Sequence variants of a minibinder against Helicobacter holo-[acyl-carrier-protein] synthase

We begin with a helical minibinder of 92 residues, lying across a beta sheet and the neighbouring helices of holo-[acyl-carrier-protein] synthase from Helicobacter.

The binder starts as: MREKYLKIYKKVLKDEHGYSDKDAKKIAKLLVKALESTAKPLSKDDPSGTNLTAYKMALAALKKRPLRPYSGPILEAYAEATIGSPSDFNNQ

The target reads: MIGIDLVSIDRIENLVKKYQKKFLQRFLNKSEINLVSTNNGYNIQRIAGFYASKEALSKAFGCGIGARLNFHHIKIQKNSNNSPNIKLTKYLKKEFKVKKINISISHDKDYAIATALIKYK

Predicted starting complex, target first:
């Protein structure tokens, strides 16, 4: 089970400029907003990658973002090597019977792409 | 196998998803880079070609639905929905 999502970095930047923290609060948890915050604002590429990751995971589960899986059910954290991972919460394990979640984010100037691989029990 | 799937992804992105040649090439490279990182857990379950398994799964996903960079009204609808719209995507 693999999900893929692609996000325009320029569009994320425009939305962050327009709506600032309110846009981020729409799909990021408080700890994730801290992860994308900088001294002078926000890390746009990381925001785009986090958005793409949550969408990619929802596609991997086959449900999309909705009642079973909203943006705030998906909790992104950093590994020791600064790579992102998805916290395997009690909710995700019970609702989806998921054993393991792997994500990766890749980006350039224009796009962020995320892949999510799930392994079920 | 990497170069084979780069060409396959570029072709699908152009022909089925509507990207320009330039963008399809960029997106295919980004996808392969991400897949190679994500594929590590497959090595235990597929010792003959963990990257190949991930490439095949990604091709199936690309054939199932087009990749569309959210740059338009859906992302703006998310932002506006935080102001109290009942049509927000179940976000609180």
């Amino acid at each position: 089970m693999i999900g893929i999502d692609l996000v325009s970095i320029d569009r994320i930047e425009n939305l962050v400029k327009k709506y600032q923290k309110k846009f981020l609060q729409r799909f990021l948890n408080k700890s994730e907003i801290n992860l994308v915050s900088t001294n002078n604002g926000y890390n746009i590429q990381r925001i785009a990658g986090f958005y793409a990751s949550k969408e990619a995971l929802s596609k991997a589960f086959g449900c999309g973002i909705g009642a079973r899986l909203n943006f705030h059910h998906i909790k992104i954290q950093k590994n020791s090597n600064n790579s992102p991972n998805i916290k395997l919460t009690k909710y995700l394990k019970k609702e989806f019977k998921v054993k393991k979640i792997n994500i990766s984010i890749s980006h350039d100037k224009d796009y962020a792409i995320a892949t999510a691989l799930i392994k079920y029990k | 196998m990497r170069e084979k799937y780069l060409k396959i992804y570029k072709k699908v992105l152009k022909d089925e998803h509507g990207y320009s040649d330039k963008d399809a090439k960029k997106i295919a490279k980004l996808l392969v880079k991400a897949l190679e990182s994500t594929a590590k857990p497959l090595s235990k379950d597929d010792p003959s070609g963990t990257n190949l398994t991930a490439y095949k799964m990604a091709l199936a996903a690309l054939k199932k639905r087009p990749l569309r960079p959210y740059s338009g009204p859906i992302l703006e609808a998310y932002a506006e929905a935080t102001i109290g719209s009942p049509s927000d995507f179940n976000n609180q």

Binder helix 2 runs along the sheet, setting I27, L30, L31, A34 and L35 against a surface that includes target I4, L6, Y111, I113 and T115. Helix 3 and the following loop cover the target's first strand, while helix 4 meets target L15, Y19, F23 and R26. Every structure and binding outcome here is computed, and none has been checked by experiment. All mutations are in the binder, and each variant is compared with its parent sequence, the best design so far.

1. For R68A, predicted affinity shows no real departure from the parent sequence, which we keep. This loop arginine only grazes target L6, and alanine has no lasting contact. Binder Y78 also leaves target R26, at no evident cost.

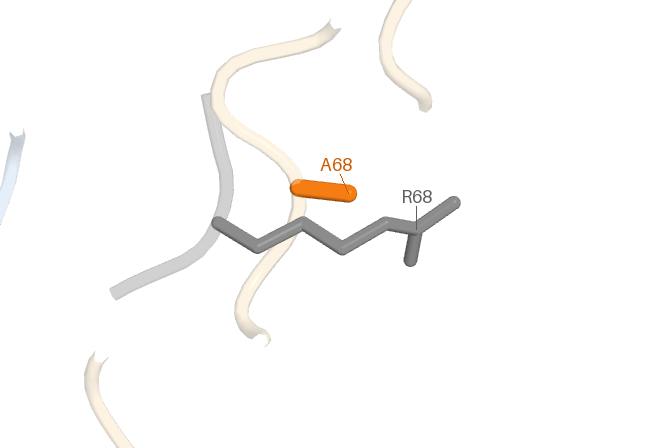
Binder mutation R68A, with the old side chain gray and the new one orange; target residues, blue in these close-ups, are too distant to appear. Each close-up shows one of several predicted models, with close polar atoms joined by dashes; the text follows the consensus of the predictions, so the two can differ.

2. Looking at L31Y, the predicted binding verdict is strongly unfavorable. The leucine in helix 2 rests on target I4 and I113. Tyrosine keeps both and reaches T115, but binder L35 loses T115 and binder D23 loses its hydrogen bond and packing with target Y111. The larger ring probably disturbs how the helix sits.

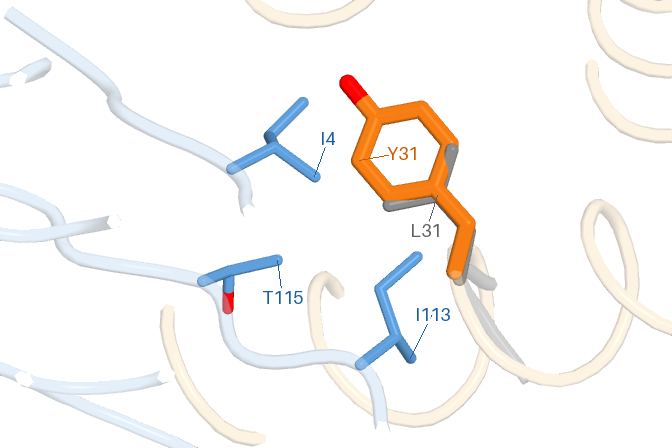
L31Y beside target I4, I113 and T115.

3. In comparison to the parent sequence, the binder carrying L30V shows a loss of predicted affinity. This helix 2 leucine spans target S106, H107, D108, Y111 and I113. Valine gives up Y111 and a backbone hydrogen bond to S106, plausibly because it is shorter and less suited to a helix.

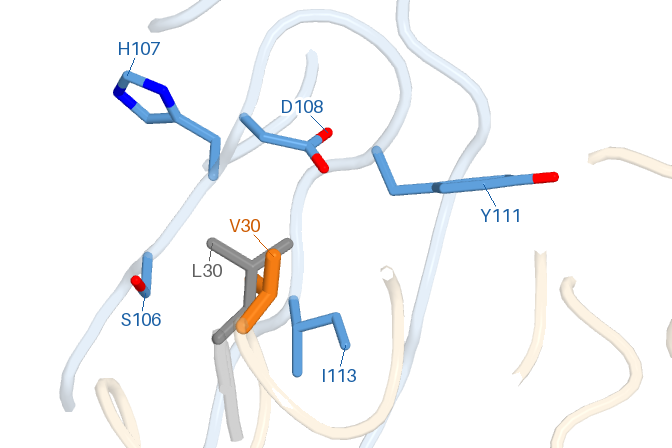
L30V among target S106, H107, D108, Y111 and I113.

4. Y19P in the binder produces about equivalent modelled binding, so the parent sequence stays. The loop tyrosine's contact with target L6 disappears, as does that of binder L30 with target I113. A new salt bridge from binder K26 to target D108 may compensate.

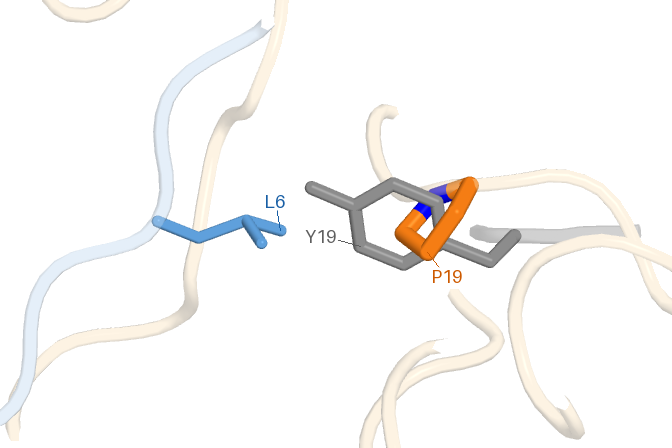
Binder Y19P next to target L6.

5. Following L31E and A79L, the complex is predicted to show severely impaired binding. The variant cannot be placed reliably, so we have no new contacts to read. Burying a charge against target I4 and I113 is a likely problem, but leucine in helix 4 could also crowd target Y19 and F23.

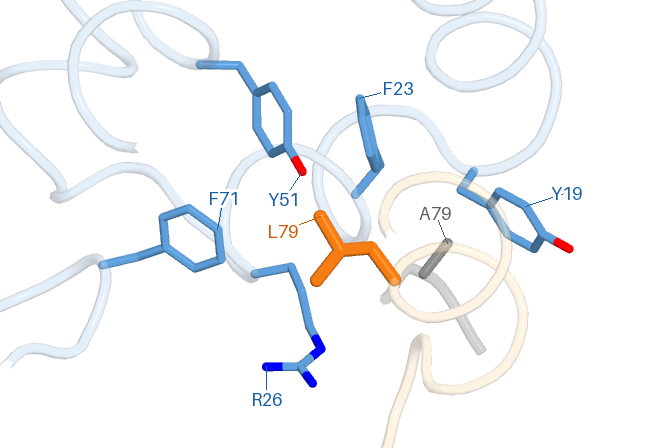
A79L, with the variant laid onto the parent's pose, near target Y19, F23, R26, Y51 and F71.

6. For K26M with M57R, computed affinity stays about level, and neither is kept. In helix 2, methionine trades a salt bridge with target D110 for packing against D108 and Y111. In helix 3, arginine holds target I2 but lets go of M1 and L117. Either these positions are tolerant or the effects cancel.

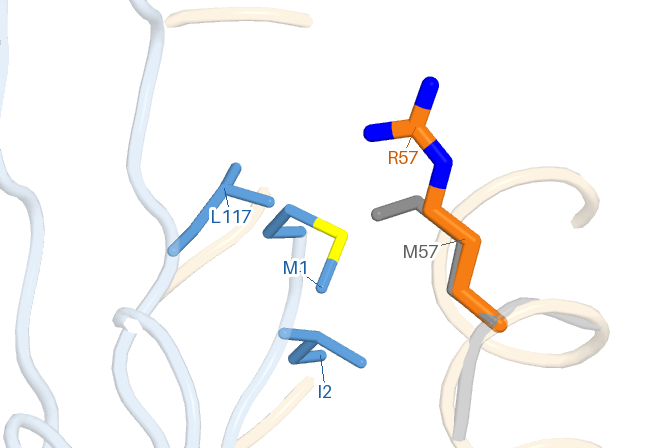
M57R with target M1, I2 and L117.

7. Looking at D23M with A34E, both in helix 2, the predicted verdict is unfavorable. Methionine still touches target Y111 but loses the hydrogen bond. Glutamate hydrogen-bonds to target S104 and S106, while binder L30 loses its hold on S106. The new bonds may come at a neighbour's expense, though we cannot separate the two mutations.

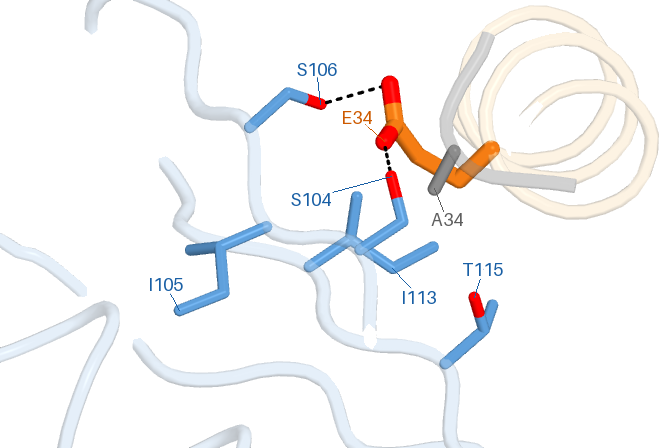
A34E facing target S104, I105, S106, I113 and T115.

8. Compared with the parent sequence, the binder carrying P41K and Y78F shows a gain in predicted affinity. In helix 2, proline rests against target N102, whereas lysine hydrogen-bonds to the backbone of I103. In helix 4, tyrosine lies against target R26, and phenylalanine adds Y19 and F23. Removing proline may steady the helix, and dropping the hydroxyl may suit that aromatic patch. Either could be responsible, and both go forward.

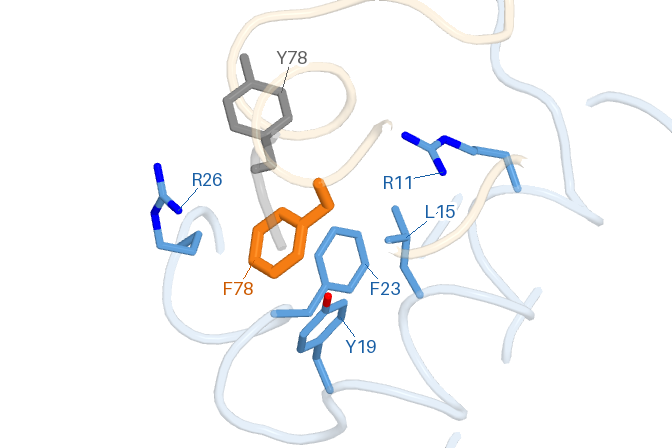
Y78F, with the old binder laid onto the new pose, near target R11, L15, Y19, F23 and R26.

9. L31I and A58I together produce looser predicted binding than the new parent sequence. Binder I31 retains target I4 and I113, and I58 in helix 3 presses on I2 and I4, which alanine only brushes. Yet binder L35 loses target T115, and binder M57 loses target L117. The branched side chains may prop the helices away from the sheet.

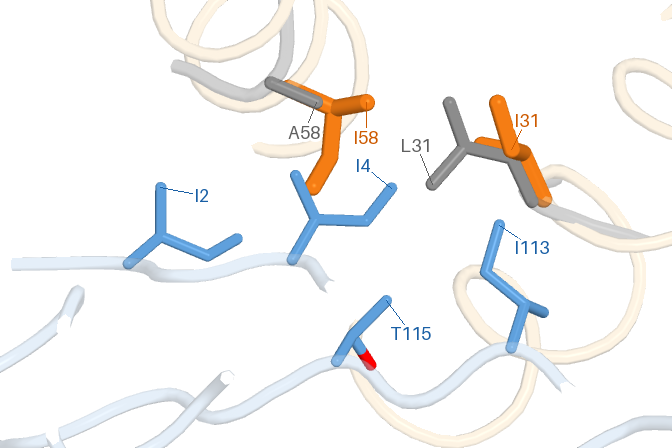
L31I and A58I against target I2, I4, I113 and T115.

10. Following L42A, the complex shows improved binding in the model, and we carry the alanine forward. The leucine, late in helix 2, leans on target N102 and L117, which alanine hardly reaches. These contacts do not explain the gain.

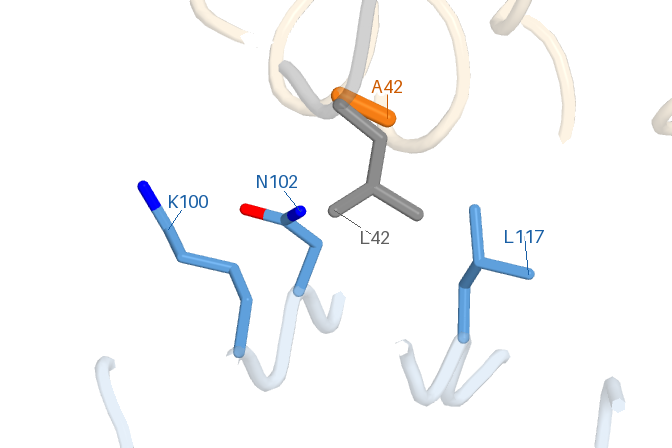
L42A near target K100, N102 and L117.

11. For A81G, predicted affinity improves on the parent sequence, and the glycine is kept. Alanine in the loop after helix 4 has no stable contact, and glycine merely skims target R26. Elsewhere, binder E76 gains a salt bridge with target K18, and binder L75 and L67 pick up target L15 and D5, respectively. Binder A61 and L62 leave target I4, and binder Y19 leaves L6. Glycine's backbone freedom may let the binder resettle.

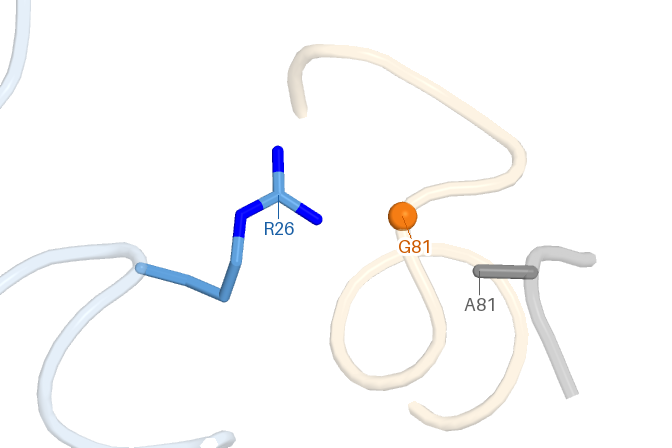
A81G beside target R26, with the old binder laid onto the new pose.

12. Looking at L75M, the computed binding verdict is neutral, and leucine stays. Leucine in helix 4 touches target L15, while flexible methionine also reaches R11, F23 and Y51. Touching more of the target brings no clear benefit here.

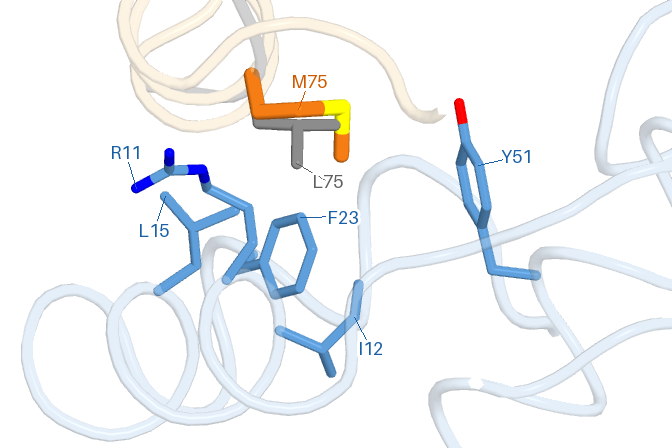
L75M among target R11, I12, L15, F23 and Y51.

13. In comparison to the parent sequence, the binder carrying K26Q and A34Y shows a large loss of predicted affinity. Glutamine replaces the salt bridge to target D110 with hydrogen bonds to D108 and D110. Binder A34 sits against target T115 with a backbone hydrogen bond, whereas tyrosine meets S106 instead. Binder D23 and L30 also lose target Y111 and I113, respectively. The ring probably lacks room under helix 2, although no variant tests it alone.

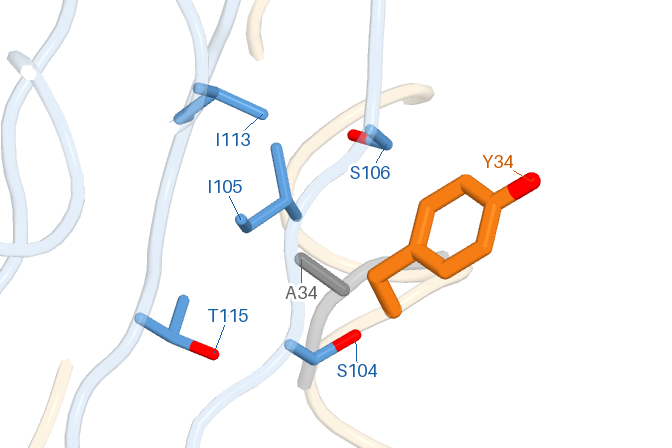
A34Y facing target S104, I105, S106, I113 and T115.

14. E80N produces predicted binding equivalent to that of the parent sequence, and is not kept. Asparagine in helix 4 stays against target Y19 without glutamate's hydrogen bond, while binder A79 gains target L15. That bond appears dispensable.

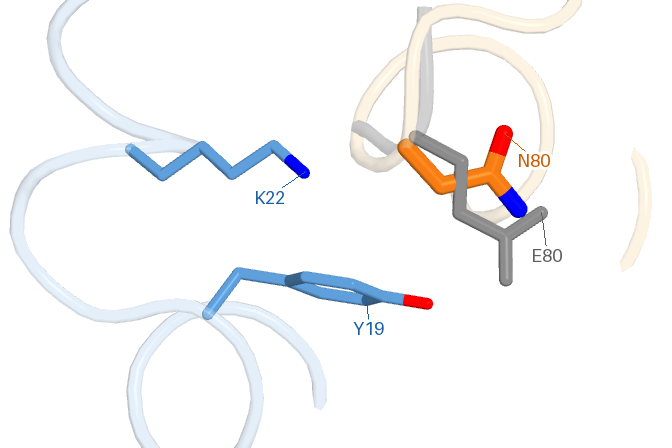
E80N with target Y19 and K22.

15. Following L31Y, now made in the current parent sequence, modelled binding is again severely impaired. Tyrosine adds target T115 to the leucine's I4 and I113, but binder D23 once more loses target Y111, and binder L30 loses I113. The repetition suggests that bulk here unsettles contacts further along helix 2.

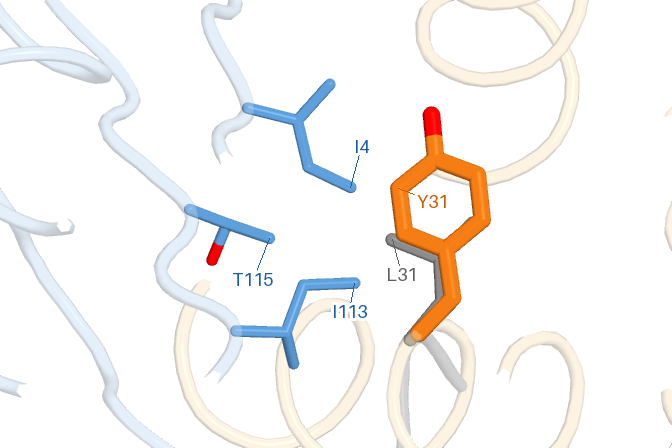
L31Y with target I4, I113 and T115.

16. For L35F, predicted affinity declines sharply from the parent sequence. Leucine in helix 2 lies on target T115, whereas phenylalanine contacts I2 instead. Helix 3 gains some packing, but the hydrogen bond from binder D23 to target Y111 is lost. Again, a ring seems too large for the space over the sheet.

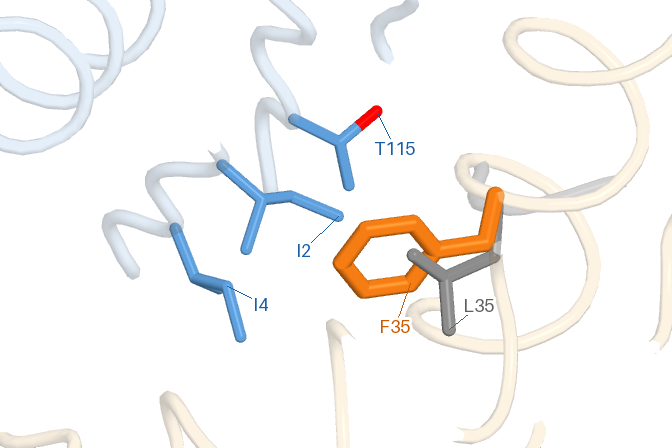
L35F near target I2, I4 and T115.

17. Looking at K33L, the predicted verdict is neutral, and the parent sequence stands. Lysine in helix 2 rests against target S106, and leucine scarcely meets it, so this contact seems to contribute little.

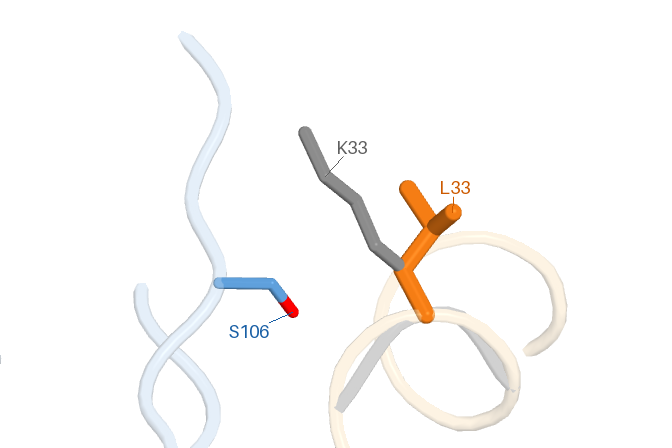
K33L beside target S106.

The best design overall carries P41K, L42A, Y78F and A81G. It is predicted to bind far better than the start, with a confidently modelled interface.

Its sequence is: MREKYLKIYKKVLKDEHGYSDKDAKKIAKLLVKALESTAKKASKDDPSGTNLTAYKMALAALKKRPLRPYSGPILEAFAEGTIGSPSDFNNQ

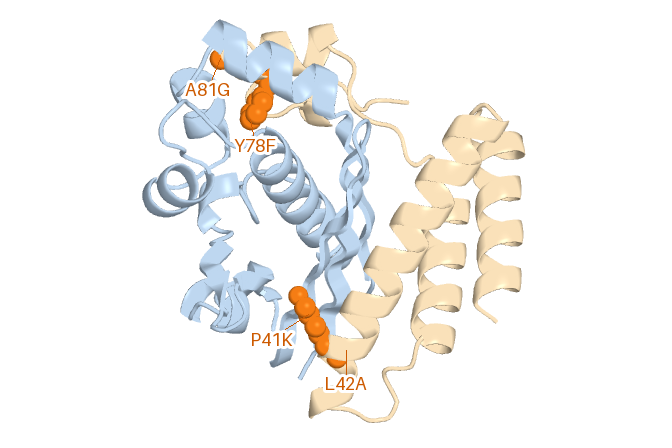
The whole final complex, with the target pale blue, the binder pale orange and the side chains that differ from the start as orange spheres.

So what does this target want? Over its sheet, the predictions favor a closely seated helix, with leucines at binder positions 30, 31 and 35 covering target I4, Y111, I113 and T115, and probably a small residue at 34. Polar contacts flank that core, from binder D23 to target Y111 and from binder S37 and T38 to target S104, though none is tested alone. Further along, the predictions prefer alanine to leucine at binder position 42.

Against the target's helices, they favor phenylalanine at binder position 78, near target F23, R26, F27 and F71, with the caveat that it arrives together with lysine at 41. They also favor glycine at 81. Binder positions 19, 33, 68, 75 and 80 tolerate the replacements tried. The predictions argue against tyrosine at 31, phenylalanine at 35 and valine at 30 and, less certainly because the mutations come in pairs, against charge at 31 or a large side chain at 34.